Substitutions in a nanobody against UPF0235 protein VDG1235_2232

The surface that this nanobody covers on its target, the Verrucomicrobiota protein VDG1235_2232 of the UPF0235 family, consists of several beta strands, neighbouring loops and a helix near the C terminus. Every structure and every effect on binding described here comes from computer prediction, and none is measured.

Target sequence: MPSSPTSQHILSVKVLPNASRSEIAGWLEDGSLKIRIQSPPQDGKANKALIAFLAKETGVSKNQISIARGETSRQKLIAFERLSSSQWQRLPRP

Starting nanobody: DVQLQASGGGSVQAGGSLRLSCVASQNLRNVRDMGWYRQVPGSQRERVALIAGPFSLYAGSVEGRFTISRDNAKNSIYLQMNNLKPEDSAVYYCRANFSTPYWGQGTQVTVSS

Residues are numbered sequentially along each chain, without an antibody numbering scheme. At the outset, the nanobody's CDR2 loop lies across the target strands bearing Ile10, Arg69 and Gln75 to Leu77. CDR1 and CDR3 meet the region around target Trp88, while the framework reaches target Pro5 and Gln8. Each design is built from, and compared with, the parent sequence, meaning the best design so far.

1. Problem: How does P54A, which replaces a proline in CDR2, affect the model? Solution: The design is a far poorer predicted binder. Binder Pro54 rests against target Gln75, whereas alanine only grazes Gln75, Ser12 and Asp30 of the target. The proline ring probably supplies both a packing surface and a backbone restraint that shapes the loop.

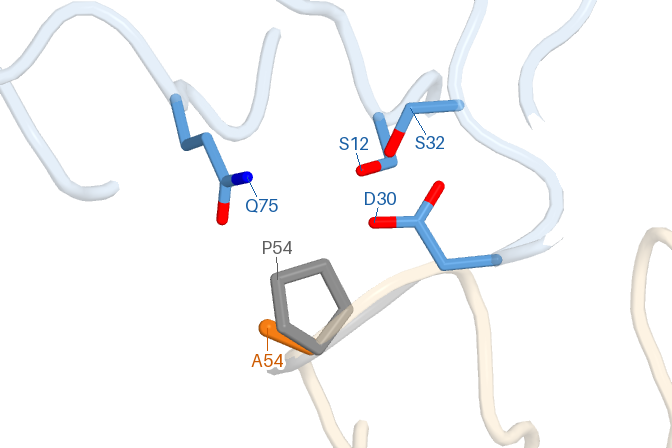
P54A beside target Ser12, Asp30, Ser32 and Gln75, with the old side chain in gray, the new one in orange and target residues in blue. Only one of the repeated predictions is pictured each time, with dashes for its possible hydrogen bonds; the text follows the consensus of the predictions, so the two can differ.

2. Problem: What follows from L50T/G53E, which makes CDR2 more polar? Solution: The pair is predicted to be severely damaging. In the parent sequence, binder Leu50 packs against target Ile10, and binder Gly53 just brushes target Ser12, Asp30 and Ser32. The variant has no reliably modelled position on the target. Glutamate near Asp30 could bring crowding and charge repulsion, but its effect cannot be separated from that of threonine.

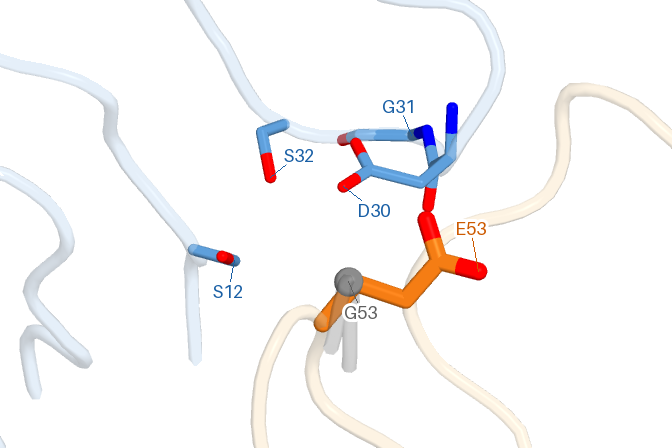
G53E, overlaid on the parent's pose, with target Ser12, Asp30, Gly31 and Ser32.

3. Problem: How does G53N/L57S, also in CDR2, compare with the parent sequence? Solution: It is a much poorer predicted binder, and its placement is uncertain. Binder Leu57 ordinarily lies against target Arg69 and Leu77, a surface that serine is probably too short and polar to cover. Asparagine also adds bulk at binder position 53, so either substitution could be responsible.

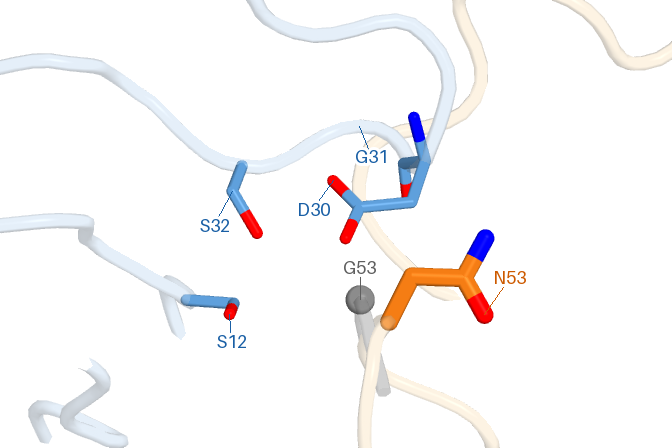
G53N, overlaid on the parent's pose, with target Ser12, Asp30, Gly31 and Ser32.

4. Problem: What does G53V do on its own? Solution: Valine is predicted to be damaging. Unlike glycine, binder Val53 packs against target Asp30 and forms a backbone hydrogen bond to target Ser12, while binder Asp33 gains contact with target Ile10. These additions do not explain the decline. One possibility is that the loop needs a backbone shape that comes easily only to glycine.

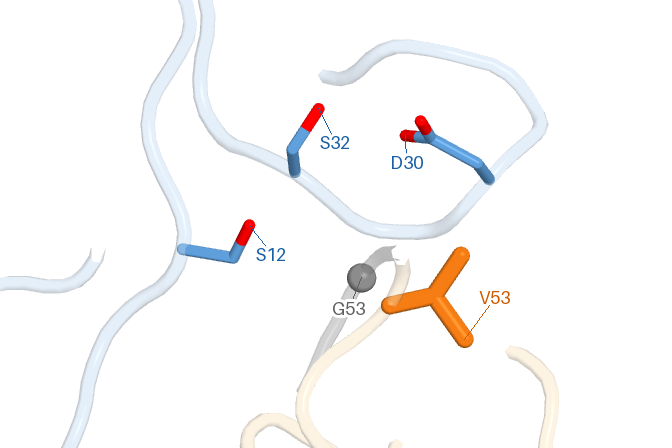
G53V with target Ser12, Asp30 and Ser32.

5. Problem: How does G53K fare, with a positive charge in the same place? Solution: This design is a far poorer predicted binder. Lysine might be expected to pair with target Asp30, but no salt bridge appears. Binder Lys53 makes the backbone hydrogen bond to target Ser12, and binder Asp33 again meets target Ile10. An opposite charge nearby is apparently not enough to make a side chain fit.

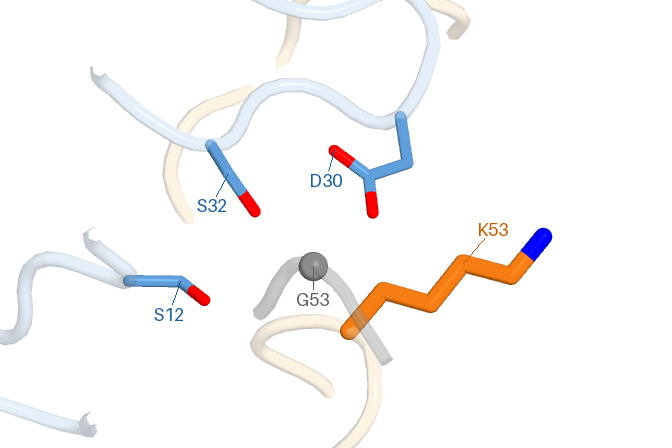
G53K with target Ser12, Asp30 and Ser32.

6. Problem: What is the effect of R32T, which shortens a CDR1 side chain? Solution: The substitution is predicted to be advantageous, and this design becomes the parent sequence. Binder Arg32 packs against target Trp27 and Trp88 and hydrogen bonds to the target backbone at Trp88, Leu91 and Pro92. Threonine gives up those bonds but keeps both tryptophans and adds target Leu11. Binder Asn97 also loses its hydrogen bond and packing with target Trp88. A compact, uncharged residue may suit this hydrophobic patch well enough to outweigh the losses.

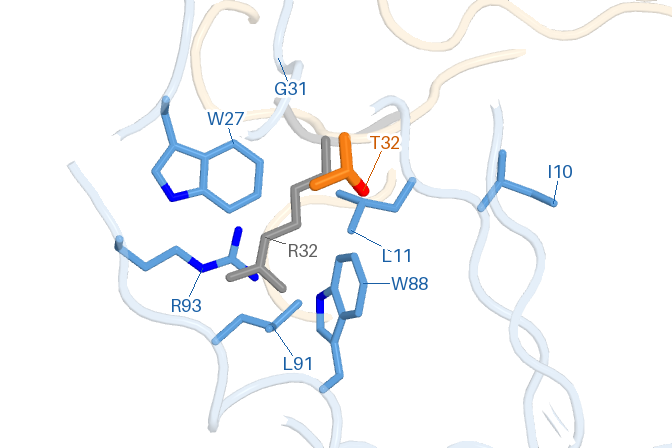
R32T among target residues including Leu11, Trp27, Trp88 and Leu91.

7. Problem: How does L50V/S99Q, spanning CDR2 and CDR3, perform? Solution: It is a better predicted binder, and both substitutions are carried forward. Binder Val50 touches target Ile10 more lightly than leucine does, but binder Ala52 now packs there. Binder Ser99 has only faint contacts in the Thr32 parent, whereas Gln99 makes a backbone hydrogen bond to target Trp88 and both packs against and hydrogen bonds to target Arg93. Glutamine's longer reach may help, although neither substitution is tested alone.

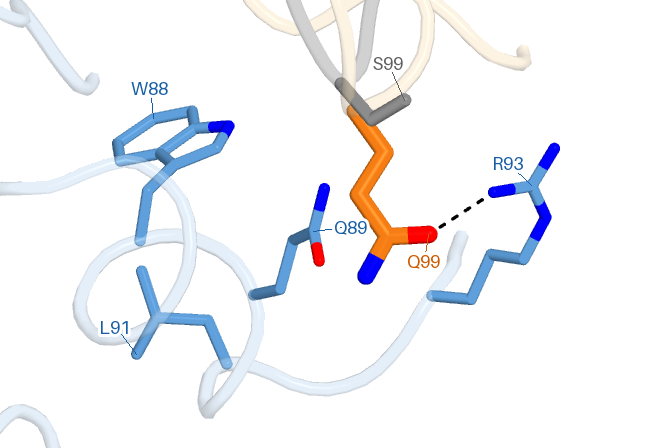
S99Q with target Trp88, Gln89, Leu91 and Arg93.

8. Problem: What happens when G53M puts a flexible, nonpolar side chain into CDR2? Solution: The result is a poorer predicted binder. Binder Met53 gains the backbone hydrogen bond to target Ser12 and binder Val50 closes on target Ile10, but binder Phe55 loses its packing against Ser12. This suggests that making room at position 53 disturbs the neighbouring residues.

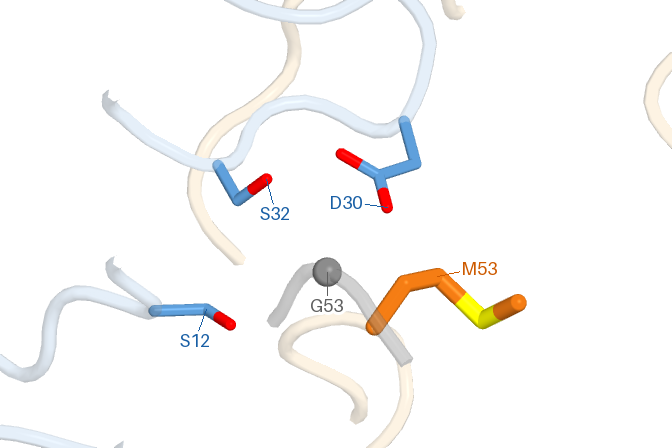
G53M with target Ser12, Asp30 and Ser32.

9. Problem: And G53T, with a small, polar side chain? Solution: Threonine is predicted to be severely damaging. Where glycine merely skims the surface, binder Thr53 packs against target Asp30 and hydrogen bonds through its backbone to target Ser12. Binder Arg47 and Asn97 gain hydrogen bonds to target Gln8 and His9, respectively, and binder Val50 packs on target Ile10. Added contacts again fail to account for the outcome, which fits a need for glycine's size or backbone freedom.

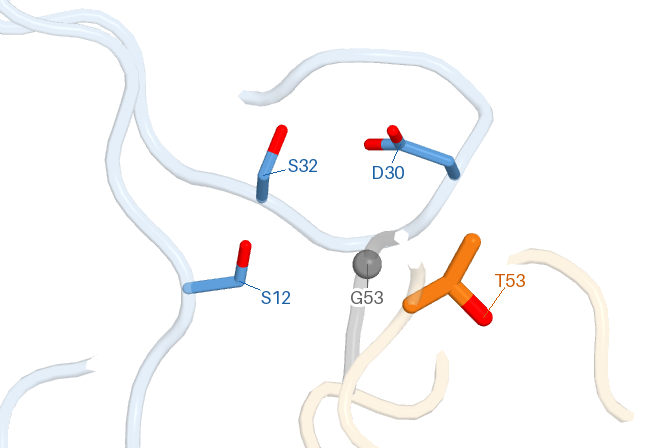
G53T with target Ser12, Asp30 and Ser32.

10. Problem: What does an acidic residue in CDR2, S56E, change? Solution: It is predicted to be tolerated, leaving the design about level with the parent sequence, which is retained. Binder Ser56 only grazes target Arg69, and glutamate finds no lasting partner despite that nearby positive charge. The side chain probably faces solvent.

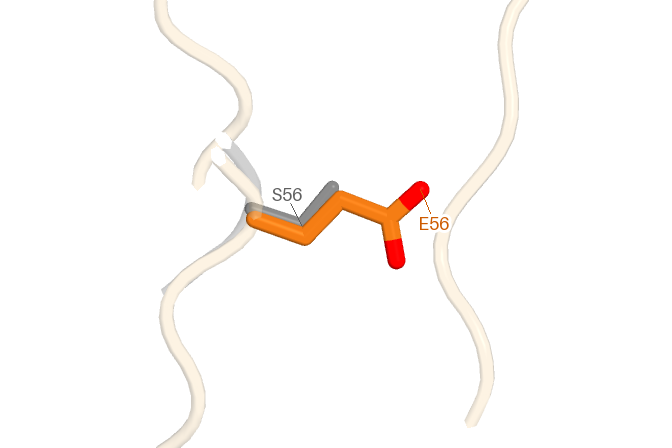
S56E, with no target residue close enough to be drawn.

11. Problem: How does R29Y, an aromatic substitution in CDR1, compare? Solution: Predicted binding is essentially unchanged, and the substitution is not kept. Tyrosine packs against target Glu29 as binder Arg29 does, so a positive charge seems dispensable here. Elsewhere, binder Arg70 gains contact with target Asp30, while binder Gln99 loses its hydrogen bond to target Arg93.

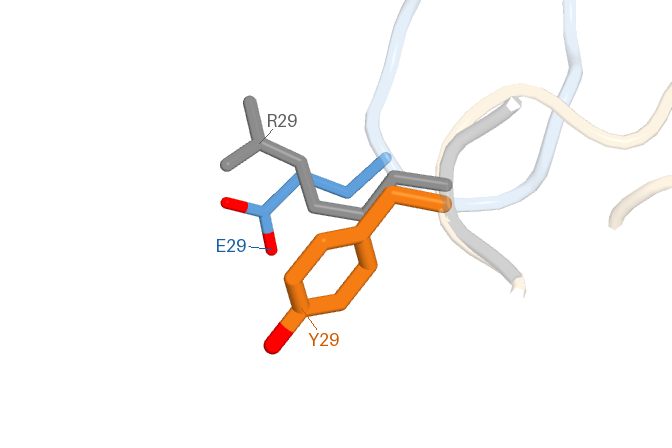
R29Y with target Glu29.

12. Problem: What comes of R95H, at the base of CDR3? Solution: Histidine is predicted to be tolerated, without displacing the parent sequence. Binder Arg95 hardly reaches target Thr6, and histidine has no persistent target contact, so little is at stake locally. Binder Val50 gains packing on target Ile10, and binder Gln99 again loses its hydrogen bond to target Arg93.

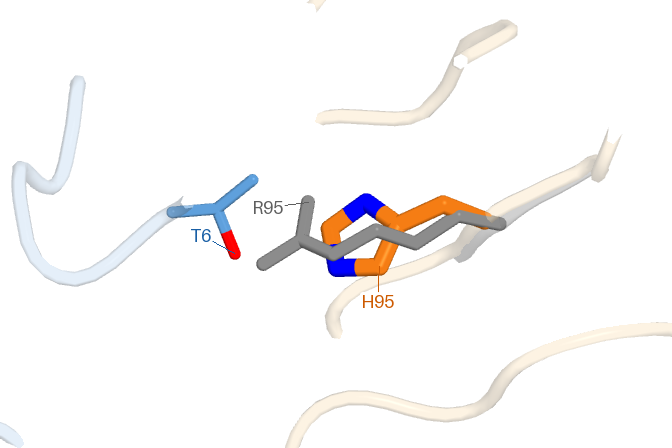
R95H with target Thr6.

13. Problem: What if R29A trims that CDR1 arginine to a methyl group? Solution: The design is neither a better nor a poorer predicted binder, so arginine stays. Binder Ala29 keeps only a glancing contact with target Glu29, while binder Gln99 gains a hydrogen bond to the backbone of target Gln89. Packing at binder position 29 appears to contribute little.

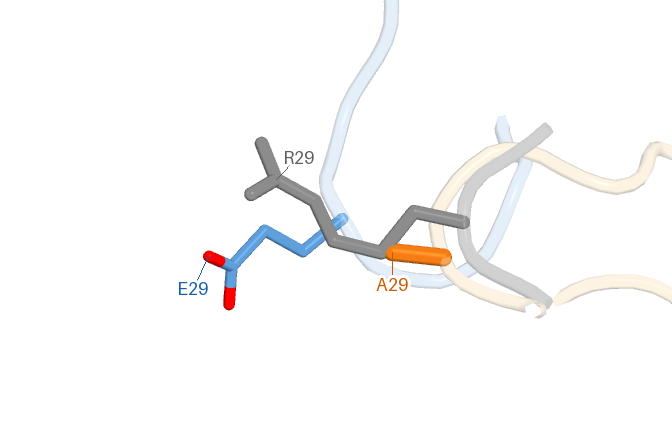
R29A with target Glu29.

14. Problem: How do adjacent tyrosines in CDR2, F55Y/S56Y, fare? Solution: Together they are predicted to be highly damaging, and no dependable binding arrangement emerges. In the parent sequence, binder Phe55 nestles among target Ser12, Arg69, Gln75, Lys76 and Leu77, while binder Ser56 is peripheral. An added hydroxyl may not fit that enclosed site, but the bulky ring at position 56 could also be responsible.

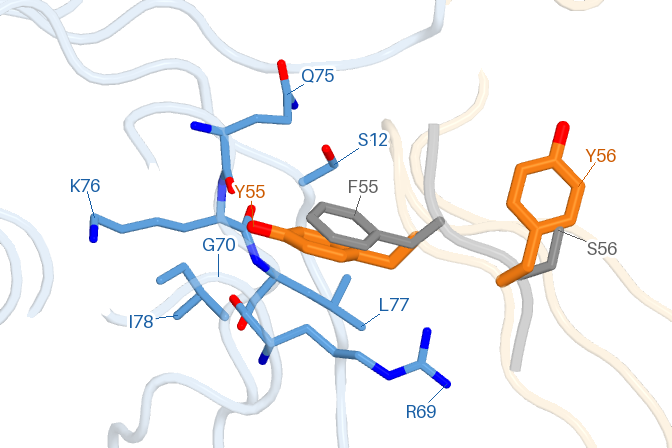
F55Y/S56Y, overlaid on the parent's pose, with target residues including Ser12, Arg69, Gln75, Lys76 and Leu77.

15. Problem: What does a tyrosine do in CDR1, through N30Y? Solution: This design is a better predicted binder and becomes the parent sequence. Binder Asn30 scarcely touches target Pro94, but tyrosine packs against target Trp27, Leu28, Glu29 and Pro94, and its backbone hydrogen bonds to that of Glu29. The broad ring probably fills space that asparagine leaves empty. Binder Val50 also packs on target Ile10, and binder Gln99 trades its contacts with target Arg93 for packing on Pro94.

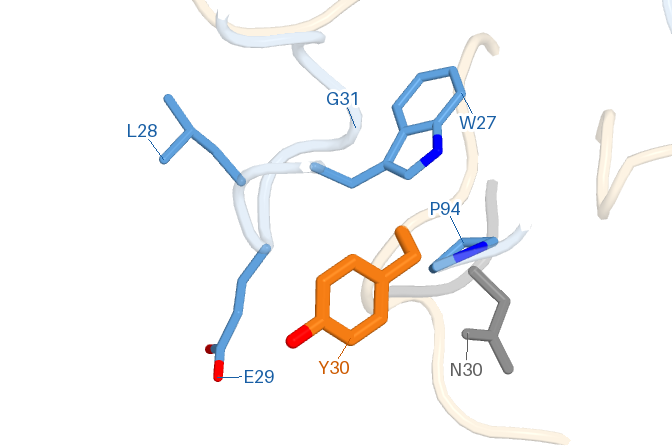
N30Y with target Trp27, Leu28, Glu29, Gly31 and Pro94.

16. Problem: What is the outcome of G53D/L57D, which adds negative charge to CDR2? Solution: It is a far poorer predicted binder, with no trustworthy placement on the target. Aspartate replaces the hydrophobic surface that binder Leu57 offers target Arg69 and Leu77, and the other aspartate puts an acid near target Asp30. Since substitutions at binder position 53 are damaging on their own, the cost at position 57 remains unknown.

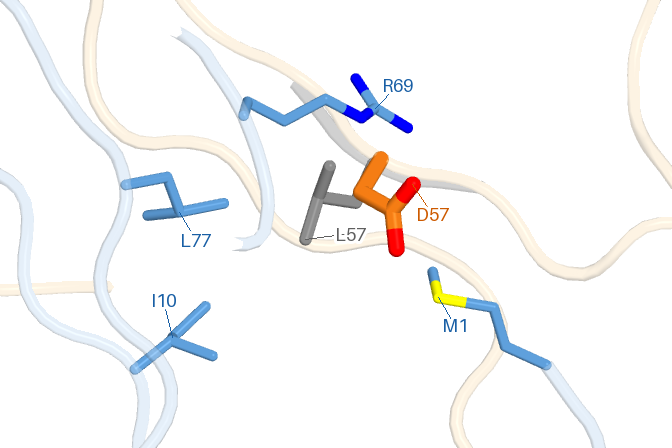
L57D, overlaid on the parent's pose, with target Met1, Ile10, Arg69 and Leu77.

17. Problem: How does the design respond to Y30G in CDR1? Solution: Glycine is predicted to be damaging. Binder Tyr30's packing against target Trp27, Leu28, Glu29 and Pro94 disappears, along with the backbone hydrogen bond, leaving only a faint touch on target Arg93. Binder Gln99 shifts from target Pro94 back to Arg93. The reversal supports the inference that a large side chain is useful here.

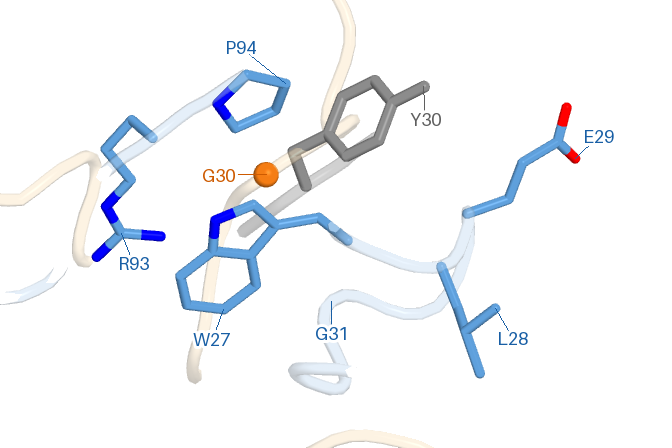
Y30G with target residues including Trp27, Leu28, Glu29, Arg93 and Pro94.

18. Problem: What does A59W/N97I achieve by adding hydrophobic residues to CDR2 and CDR3? Solution: It yields a poorer predicted binder. Neither alanine nor tryptophan at binder position 59 holds a target contact, and isoleucine loses binder Asn97's light touch on target Trp88. Binder Gln99 leaves target Pro94, although binder Arg70 gains packing and a hydrogen bond to the backbone of target Asp30. The new side chains cover no target surface, and the contacts do not reveal which causes the decline.

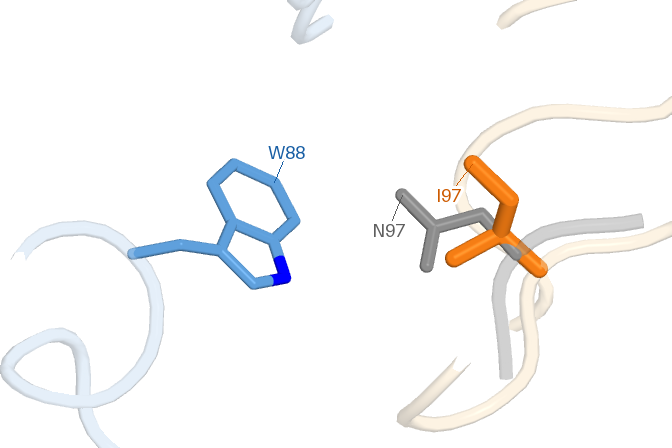
N97I with target Trp88.

19. Problem: What follows when R29K exchanges one basic CDR1 residue for another? Solution: Lysine is predicted to be tolerated, with no clear gain, and the parent sequence stands. In this parent, binder Arg29 both packs against target Glu29 and forms a salt bridge with it. Lysine preserves both interactions, as its similar length and charge would suggest.

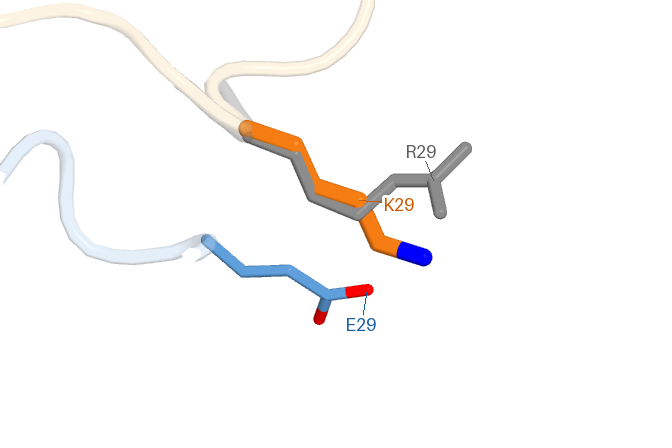
R29K with target Glu29.

The best design overall is that of problem 15, which carries N30Y/R32T/L50V/S99Q. It is a far better predicted binder than the starting nanobody, and its interface is modelled with confidence.

Final nanobody: DVQLQASGGGSVQAGGSLRLSCVASQNLRYVTDMGWYRQVPGSQRERVAVIAGPFSLYAGSVEGRFTISRDNAKNSIYLQMNNLKPEDSAVYYCRANFQTPYWGQGTQVTVSS

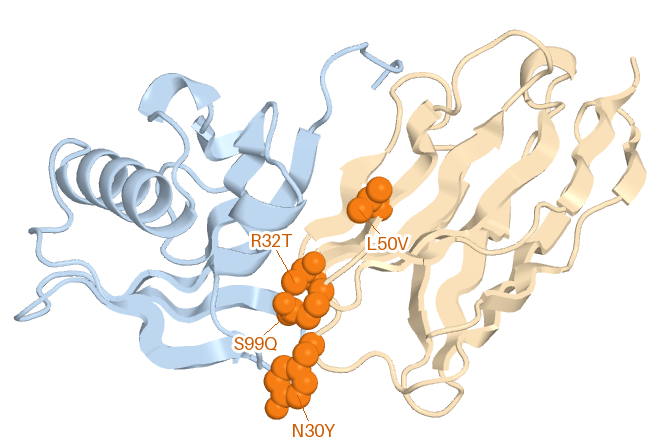
The whole final complex, with the target in pale blue, the binder in pale orange and side chains that differ from the start as orange spheres.

In CDR1, the predictions favor a large aromatic residue at binder position 30, spanning target Trp27 to Glu29 and Pro94, and a compact threonine at position 32 against target Trp27 and Trp88. Binder Gln99, favored together with Val50, holds target Trp88 through a backbone hydrogen bond and packs on target Pro94. Binder Asp33, Val50 and Ala52 cover target Ile10, and framework Arg47 hydrogen bonds to target Gln8.

In CDR2, the predictions favor keeping Gly53, with no side chain, and Pro54 against target Gln75. They also favor hydrophobic Phe55 and Leu57 over target Arg69 and Leu77, although these are changed only in paired substitutions. Binder position 29 accepts varied side chains, and positions 56 and 95 tolerate glutamate and histidine, respectively. The changes to avoid, according to the models, are any side chain at binder position 53 even when it adds contacts, loss of the ring at position 30 or 54 and, less certainly, polar replacements at positions 55 and 57 or hydrophobic bulk that meets no target surface.